# Designing a minibinder against an AMP-binding enzyme

Our target is an AMP-binding enzyme from Actinomycetes.

Target sequence: MDDRGYLHVVDRIKDVIVTGAENVFSSEVDGVLAAHPAVAGCAVIGLPDGQWGERVHAVVVLAQGAGVTADELRGFCRDRLAGYKVPRTVEFADALPVSAAGKVLKRQLRDERR

Starting binder: HRRLRRRLVRRIRRQARRAAARRRLRRVKVTSAKAVISDDGDPFALITYTGVREDGSGKPETRPVFMRISEEEAPLVEGVLPELQ

Co-folded model of the target and the binder:
């Protein structure tokens, strides 16, 4: 008998960032960033933040030869998302951790940055 | 276990009040709380709360808010609802 069988049968939700008591589904922000021509890959995650509880944080891999600043990417998001969904911080990385199926391992990204 | 439960009650109440304040709602009451799990396996409380518009209309609104919880807190979530009402 599973002492926590109740949790195994509860609804699943998409990854959500809770910032200042607002709900931000990271996949929505992922989709906006992925539309930017300089972005080869991205992962939006929630990181601990003393002011907001969590902040929206983007880890971005740039397309080869592309140049864009964090502020430019934040502006791109601001034009397309409600303000509280815009990443407060942007980090550039060489690669993202992915599963065998090609899914970005967001838990690993969060754990590495805690 | 008693300390964890009390802390969970305070956290849920605070989260609902903060969410309601951002939407300019008063007389906030938590009406449900449910443990849910993200695609990455992270547990959350899905909190449903009610409040009334600050603008004097008096219309009740019901809204959700999420709160990250620990694996230890997850089985307690539904059981604390009576303490929240």
């Amino acid at each position: 008998m599973d002492d926590r069988g109740y949790l195994h049968v509860v609804d699943r939700i998409k990854d959500v960032i809770v910032t200042g008591a607002e709900n931000v589904f990271s996949s929505e922000v992922d989709g906006v960033l992925a539309a930017h021509p300089a972005v080869a890959g991205c992962a939006v995650i929630g990181l601990p933040d003393g002011q907001w509880g969590e902040r929206v944080h983007a880890v971005v891999v740039l397309a080869q030869g592309a140049g864009v600043t964090a502020d430019e990417l934040r502006g791109f998001c601001r034009d397309r998302l409600a303000g509280y969904k815009v990443p407060r911080t942007v980090e550039f990385a060489d690669a993202l951790p992915v599963s065998a199926a090609g899914k970005v391992l967001k838990r690993q990204l969060r754990d590495e940055r805690r | 276990h008693r300390r964890l439960r009390r802390r969970l009650v305070r956290r849920i109440r605070r989260q609902a009040r903060r969410a309601a304040a951002r939407r300019r709602l008063r007389r906030v009451k938590v009406t449900s709380a449910k443990a849910v799990i993200s695609d990455d396996g992270d547990p959350f409380a899905l909190i449903t709360y009610t409040g009334v518009r600050e603008d004097g209309s008096g219309k009740p609104e019901t809204r959700p808010v999420f709160m990250r919880i620990s694996e230890e807190e997850a089985p307690l979530v539904e059981g604390v609802l009576p303490e929240l009402q």

Every structure and binding outcome here comes from computational prediction, with nothing measured.

## The first and third strands

We begin with Ala35→Gly, in the binder's first strand, where alanine only grazes the target's Val10. Set the glycine against the starting design, and predicted binding is equivalent. The faint contact remains, and the backbones of binder Ser38 and Asp39 gain hydrogen bonds to the target's Arg12, to no evident benefit. The methyl group seems to matter little, and we keep the starting design.

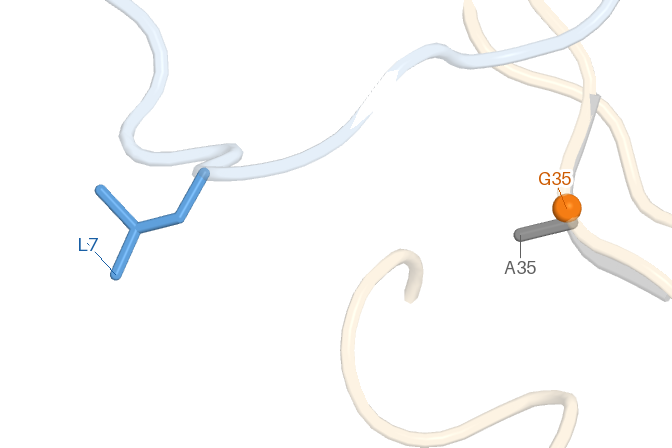
Close-up of Ala35→Gly with the target's Leu7, showing the old side chain in gray, the new one in orange and target residues in blue. These views use one predicted model apiece and draw its polar contacts as dashes; the text follows the consensus of the predictions, so the two can differ.

Now take Pro64→Glu, in the third strand, where proline brushes the target's Asn23. Introduce the glutamate and what you get is an improvement in predicted binding. Its backbone hydrogen-bonds to Asn23, and the binder's Val65 settles against the target's Ala21. Proline lacks a backbone NH and suits strands poorly, so glutamate may let this stretch lie better against the target. This becomes the best design so far.

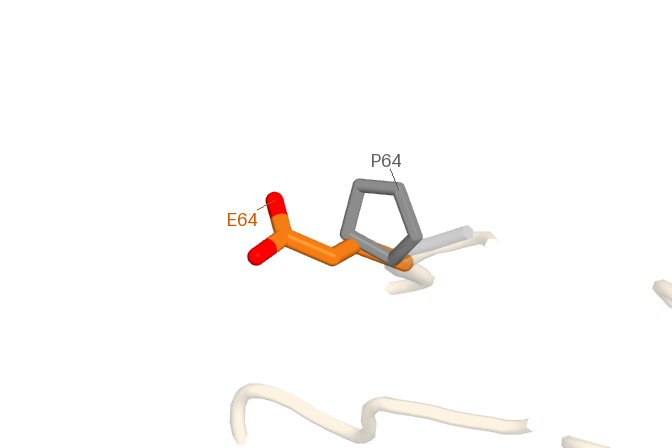
Close-up of Pro64→Glu, with no target residue near enough to draw.

Back in the first strand, we try Ile37→Val. The isoleucine rests against the target's Val10, while its backbone pairs with that of target Asp11 and Ile13. The binder with valine is predicted to be comparable to the best design so far. The Val10 contact goes but the pairing stays, which suggests that the backbone does the important work here. We keep isoleucine.

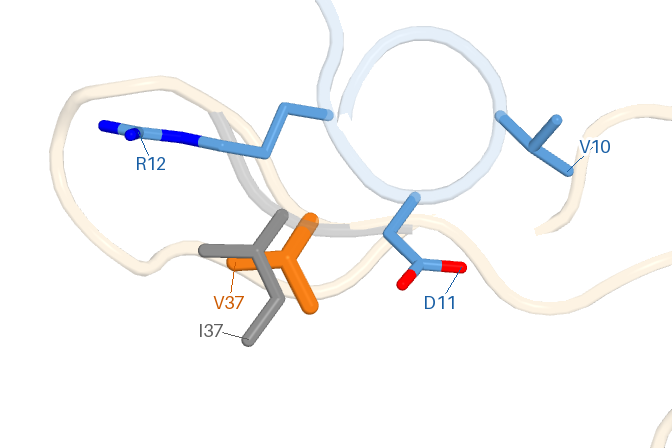
Close-up of Ile37→Val with the target's Val10, Asp11 and Arg12.

Next comes Glu64→Lys, which reverses the charge of the binder residue whose backbone bonds to the target's Asn23. When lysine is introduced, the modelled complex is weaker. The hydrogen bond gives way to a glancing contact. Lysine has a backbone NH too, so simply removing proline apparently isn't enough. Charge may matter in this arginine-rich binder, although the glutamate shows no salt bridge to the target. Glu64 stays.

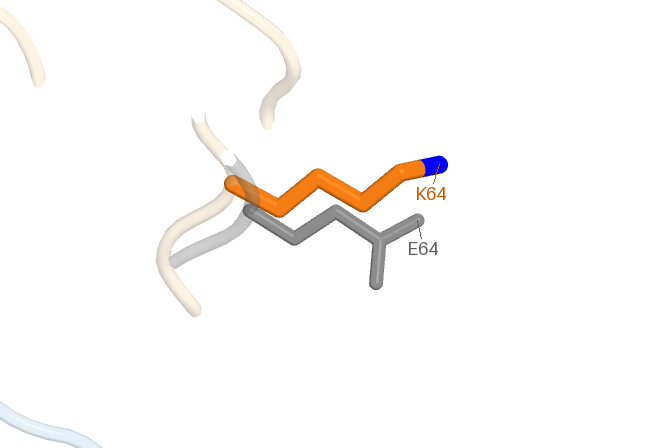
Close-up of Glu64→Lys, with no target residue within drawing range.

## The first helix and the face of the sheet

Let's move to the binder's first helix for Gln15→Arg. The glutamine makes only light contact with the target's Val18 and Ala21. Predicted binding after this replacement is worse than that of the best design so far. Yet arginine presses against both residues and hydrogen-bonds to the target's Asn23 and the backbone of Ala21. Meanwhile, binder Val65 loses its hold on Ala21, so the long side chain may be displacing a more useful contact. We stay with glutamine.

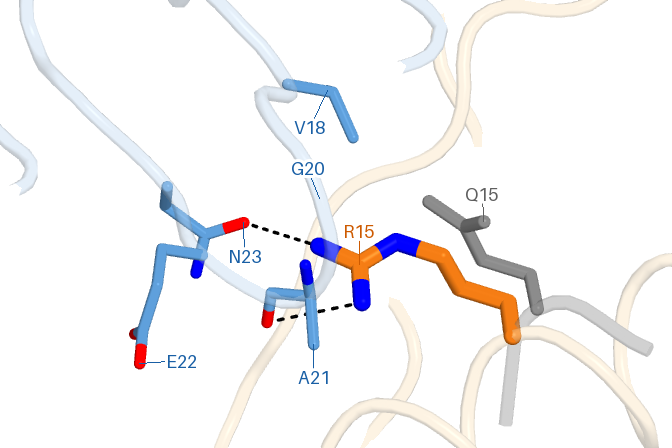
Close-up of Gln15→Arg with the target's Val18, Gly20, Ala21, Glu22 and Asn23.

In the second strand, consider Phe44→Thr. The ring lies against the target's Ile13 and Val16. Threonine versus phenylalanine comes out weaker in the prediction. It reaches Ile13 but not Val16, and the binder's Asp42 loses its salt bridge to the target's Arg107. Binder Gln15 and Arg18 close in on the target's Ala21, without making up the difference. A small, polar side chain probably covers this hydrophobic patch too poorly, and Phe44 remains.

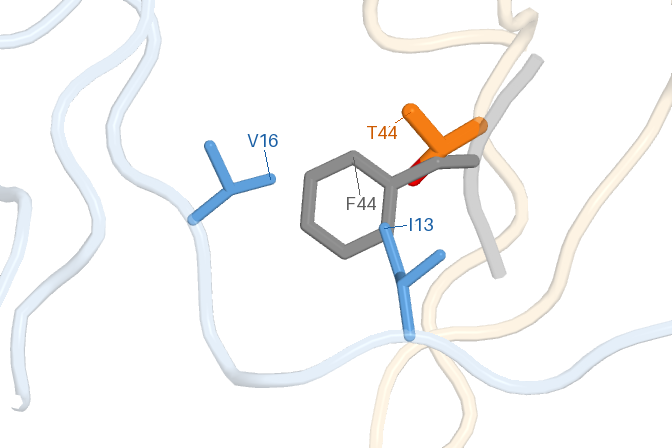
Close-up of Phe44→Thr with the target's Ile13 and Val16.

## The second helix and the second strand

Our next candidate is Val77→Ala, in the binder's second helix, where valine has no lasting contact with the target. Introduce alanine and you get no real shift in predicted binding. It doesn't engage the target either, and the fold appears to tolerate the smaller side chain. We carry on with valine.

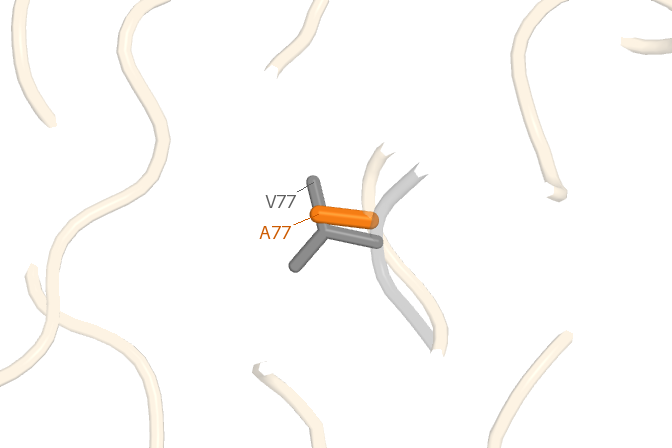
Close-up of Val77→Ala, with no target residue close enough to show.

Now look at Asp42→Pro, in the second strand. This aspartate forms salt bridges with the target's Arg107 and Arg110, though it also sits near the like-charged target Asp15. The binder with proline is predicted to bind far more weakly than the best design so far. Proline makes no sustained contact, and a new hydrogen bond from the backbone of binder Asp40 to Arg110 doesn't compensate. Losing the charge probably hurts, but proline may also distort the strand, and we can't separate those effects. Asp42 stays.

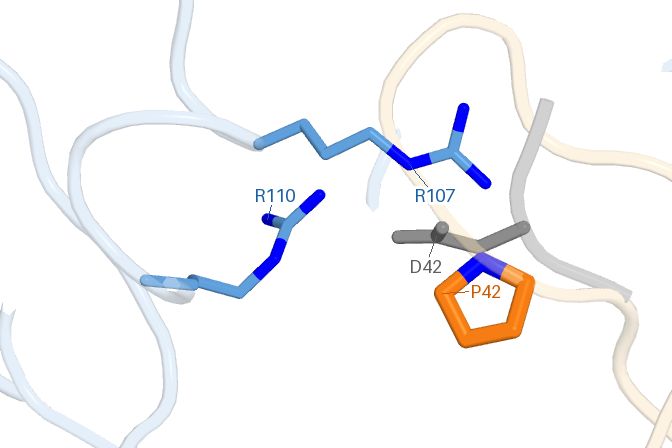
Close-up of Asp42→Pro with the target's Arg107 and Arg110.

## Around the target's Val18 and Asn23

We return to the first helix with Gln15→His, again replacing the glutamine that skims the target's Val18 and Ala21. When histidine is introduced, the modelled complex is about as tight as before. The ring leans on Ala21, and binder Val65 keeps its own contact there. That fits our reading of arginine: extra contact at this position buys little, and crowding a neighbor may cost something. Glutamine is retained.

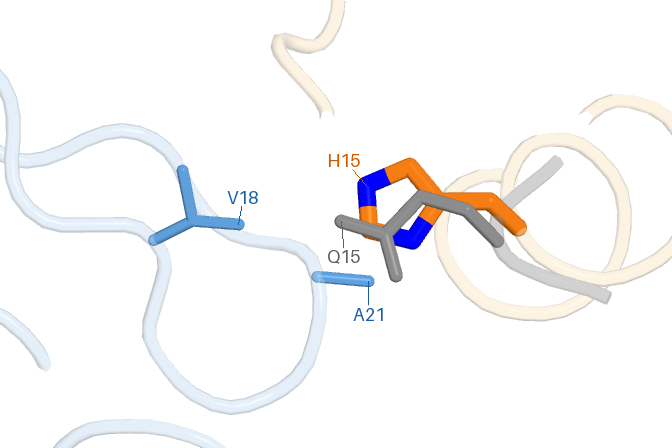
Close-up of Gln15→His with the target's Val18 and Ala21.

Then there is Phe66→Leu, in the third strand. The ring nestles among the target's Ile13, Val16, Asn23 and Phe25, and the backbone hydrogen-bonds to Asn23. Binding after this replacement is predicted to be worse than that of the best design so far. Leucine preserves most of these contacts but misses Phe25. Despite some new packing elsewhere, binder Glu64 loses its bond to Asn23, and Val65 slips off the target's Ala21. The larger ring likely both fills the site and positions the strand, so we keep it.

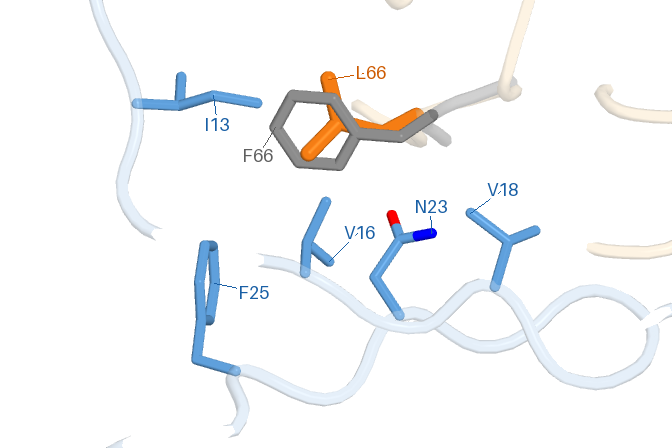
Close-up of Phe66→Leu with the target's Ile13, Val16, Val18, Asn23 and Phe25.

At the same binder position, Phe66→Arg exchanges that ring, with its contacts to the target's Ile13, Val16, Asn23 and Phe25, for a long, charged side chain. Against the best design so far, predicted binding is far weaker. No reliable bound arrangement emerges, so we have no new contacts to inspect. Burying a charge among mostly nonpolar residues is a plausible cause. Phe66 stays.

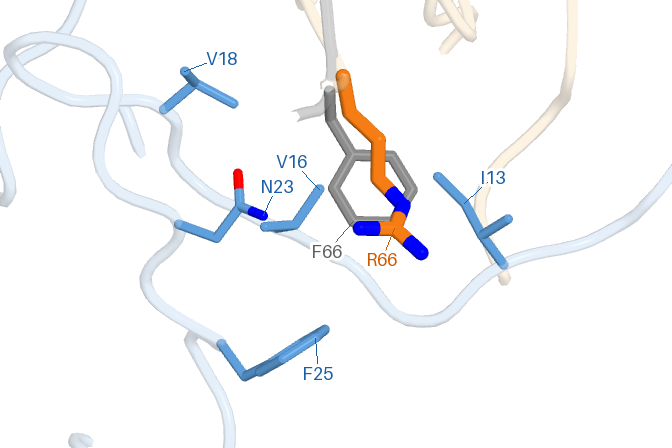
Close-up of Phe66→Arg with the target's Ile13, Val16, Val18, Asn23 and Phe25.

## The second strand and the loop before it

Tyr49→Phe removes a hydroxyl from a residue in the binder's second strand that has no persistent contact with the target. Introduce phenylalanine and what you get is better predicted binding. It stays clear of the target too, and binder Arg22 actually loses a hydrogen bond to the backbone of target Gly20. The contacts don't explain this gain, though an effect on the binder's own packing is possible. Phe49 joins Glu64 in the best design so far.

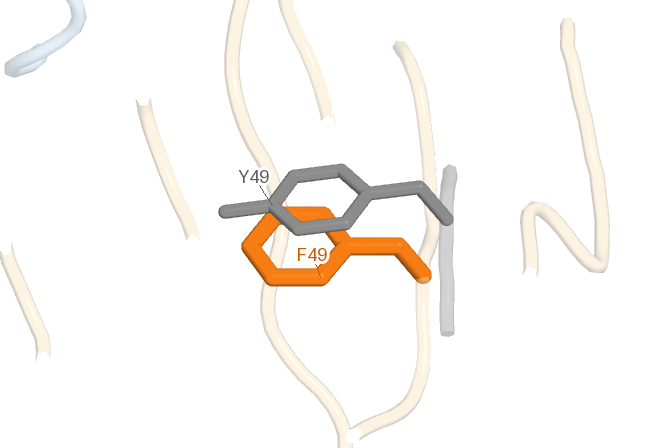
Close-up of Tyr49→Phe, with no target residue near enough to draw.

Now we try Asp40→Ser, in the loop between the first two strands. The aspartate forms a salt bridge with the target's Arg110 and a backbone hydrogen bond to its Arg107, while lying close to its Asp15. The binder with serine is a stronger predicted hit than the best design so far. Serine gives up those arginine contacts and hydrogen-bonds to Asp15 through both side chain and backbone. Binder Ser38 and the backbone of Asp39 now bond to Asp15 as well, and Lys34 rests against the target's Asp11. Removing the repulsion probably lets the loop close around Asp15. We carry Ser40 forward.

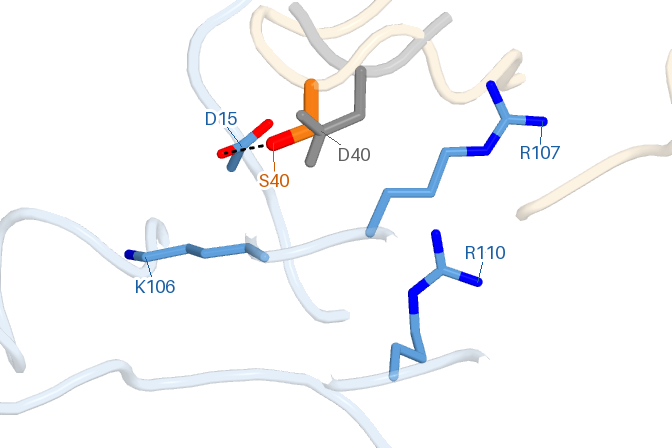
Close-up of Asp40→Ser with the target's Asp15, Lys106, Arg107 and Arg110.

## Near the target's Glu22 and Asp15

In the first helix, we make the replacement Arg22→Tyr. The arginine lies along the target's Glu22 and forms a salt bridge with it. When tyrosine is introduced, the complex is predicted to be weaker. The ring only brushes the target's Gly20, and both the packing and the charge pairing with Glu22 disappear. An acidic partner seems better served by a flexible, positive side chain, so Arg22 remains.

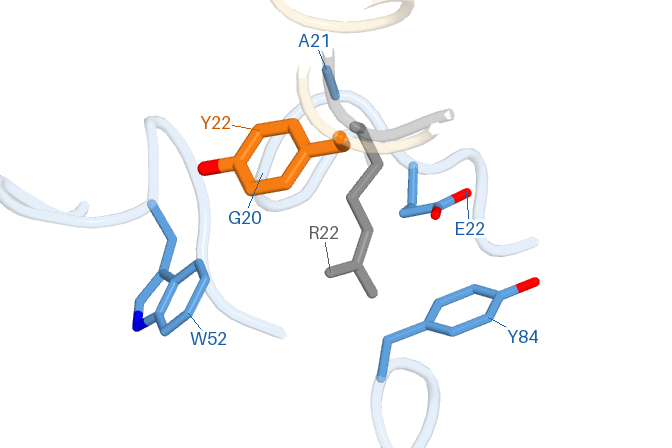
Close-up of Arg22→Tyr with the target's Gly20, Ala21, Glu22, Trp52 and Tyr84.

Next is Ser38→Ile, in the first strand, where serine sits snugly against the target's Asp15 and hydrogen-bonds to it. Predicted binding after this replacement is far worse than that of the best design so far, and the candidate finds no convincing placement on the target. Isoleucine has no hydroxyl to offer, and its branched bulk probably crowds Asp15 and the adjoining strand pairing. We keep serine.

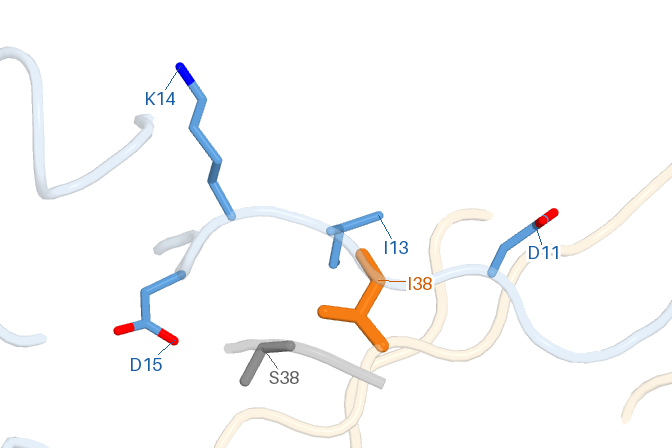
Close-up of Ser38→Ile, laid onto the earlier design's pose, with the target's Asp11, Ile13, Lys14 and Asp15.

## The loop after the first helix

Arg27→Asp reverses a charge in a binder loop, at a residue that makes no regular contact with the target. Aspartate versus arginine is about equivalent in predicted binding. The new residue finds no target partner either, which presumably explains why the reversal matters so little. Arginine stays.

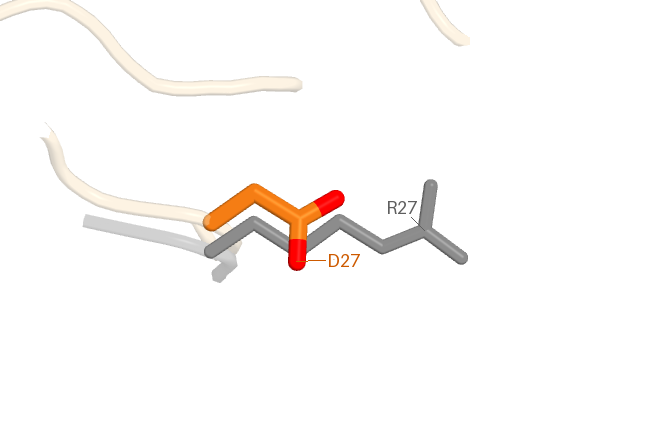
Close-up of Arg27→Asp, with no target residue within drawing range.

## What this target wants

The best design overall combines Pro64→Glu, Tyr49→Phe and Asp40→Ser. It is predicted to bind far better than the starting design, with a confidently modelled interface.

Final binder: HRRLRRRLVRRIRRQARRAAARRRLRRVKVTSAKAVISDSGDPFALITFTGVREDGSGKPETREVFMRISEEEAPLVEGVLPELQ

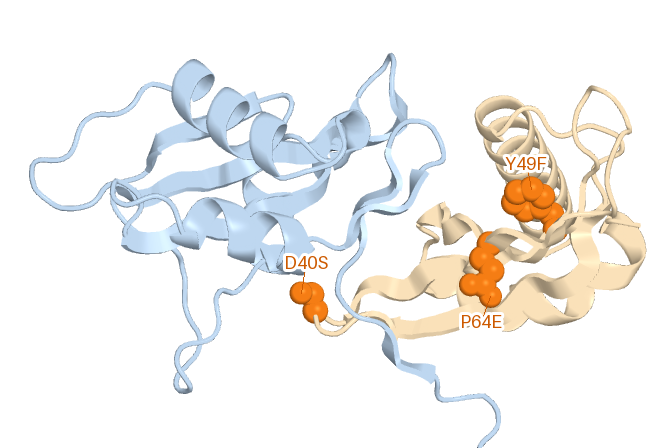
The whole final complex, with the target in pale blue, the binder in pale orange and the side chains that differ from the start as orange spheres.

So what do the predictions favor? They favor a binder strand that pairs with the target's backbone at Asp11 and Ile13, through binder positions 37 and 39, with either isoleucine or valine serving at 37. Beside it, they favor large aromatic side chains at binder positions 44 and 66, covering the target's Ile13 and Val16, with Phe66 also reaching Phe25.

Around that hydrophobic center, the preferred chemistry is polar. Small hydrogen-bond donors, the binder's Ser38 and Ser40, suit the target's Asp15. Binder Asp42 meets the target's Arg107 and Arg110, and binder Arg22 meets the target's Glu22. Glutamate at binder position 64 goes with a well-seated third strand at the target's Asn23 and Ala21, and phenylalanine is preferred at 49 for reasons the contacts leave open.

On the binder, the predictions argue against shrinking Phe44 or Phe66, putting a charge at 66, bulk at 38 or proline at 42, and leaving an acid at 40 beside the target's Asp15. They also disfavor lysine or proline at 64, tyrosine at 22, and arginine at 15, where added contacts come with weaker modelled binding.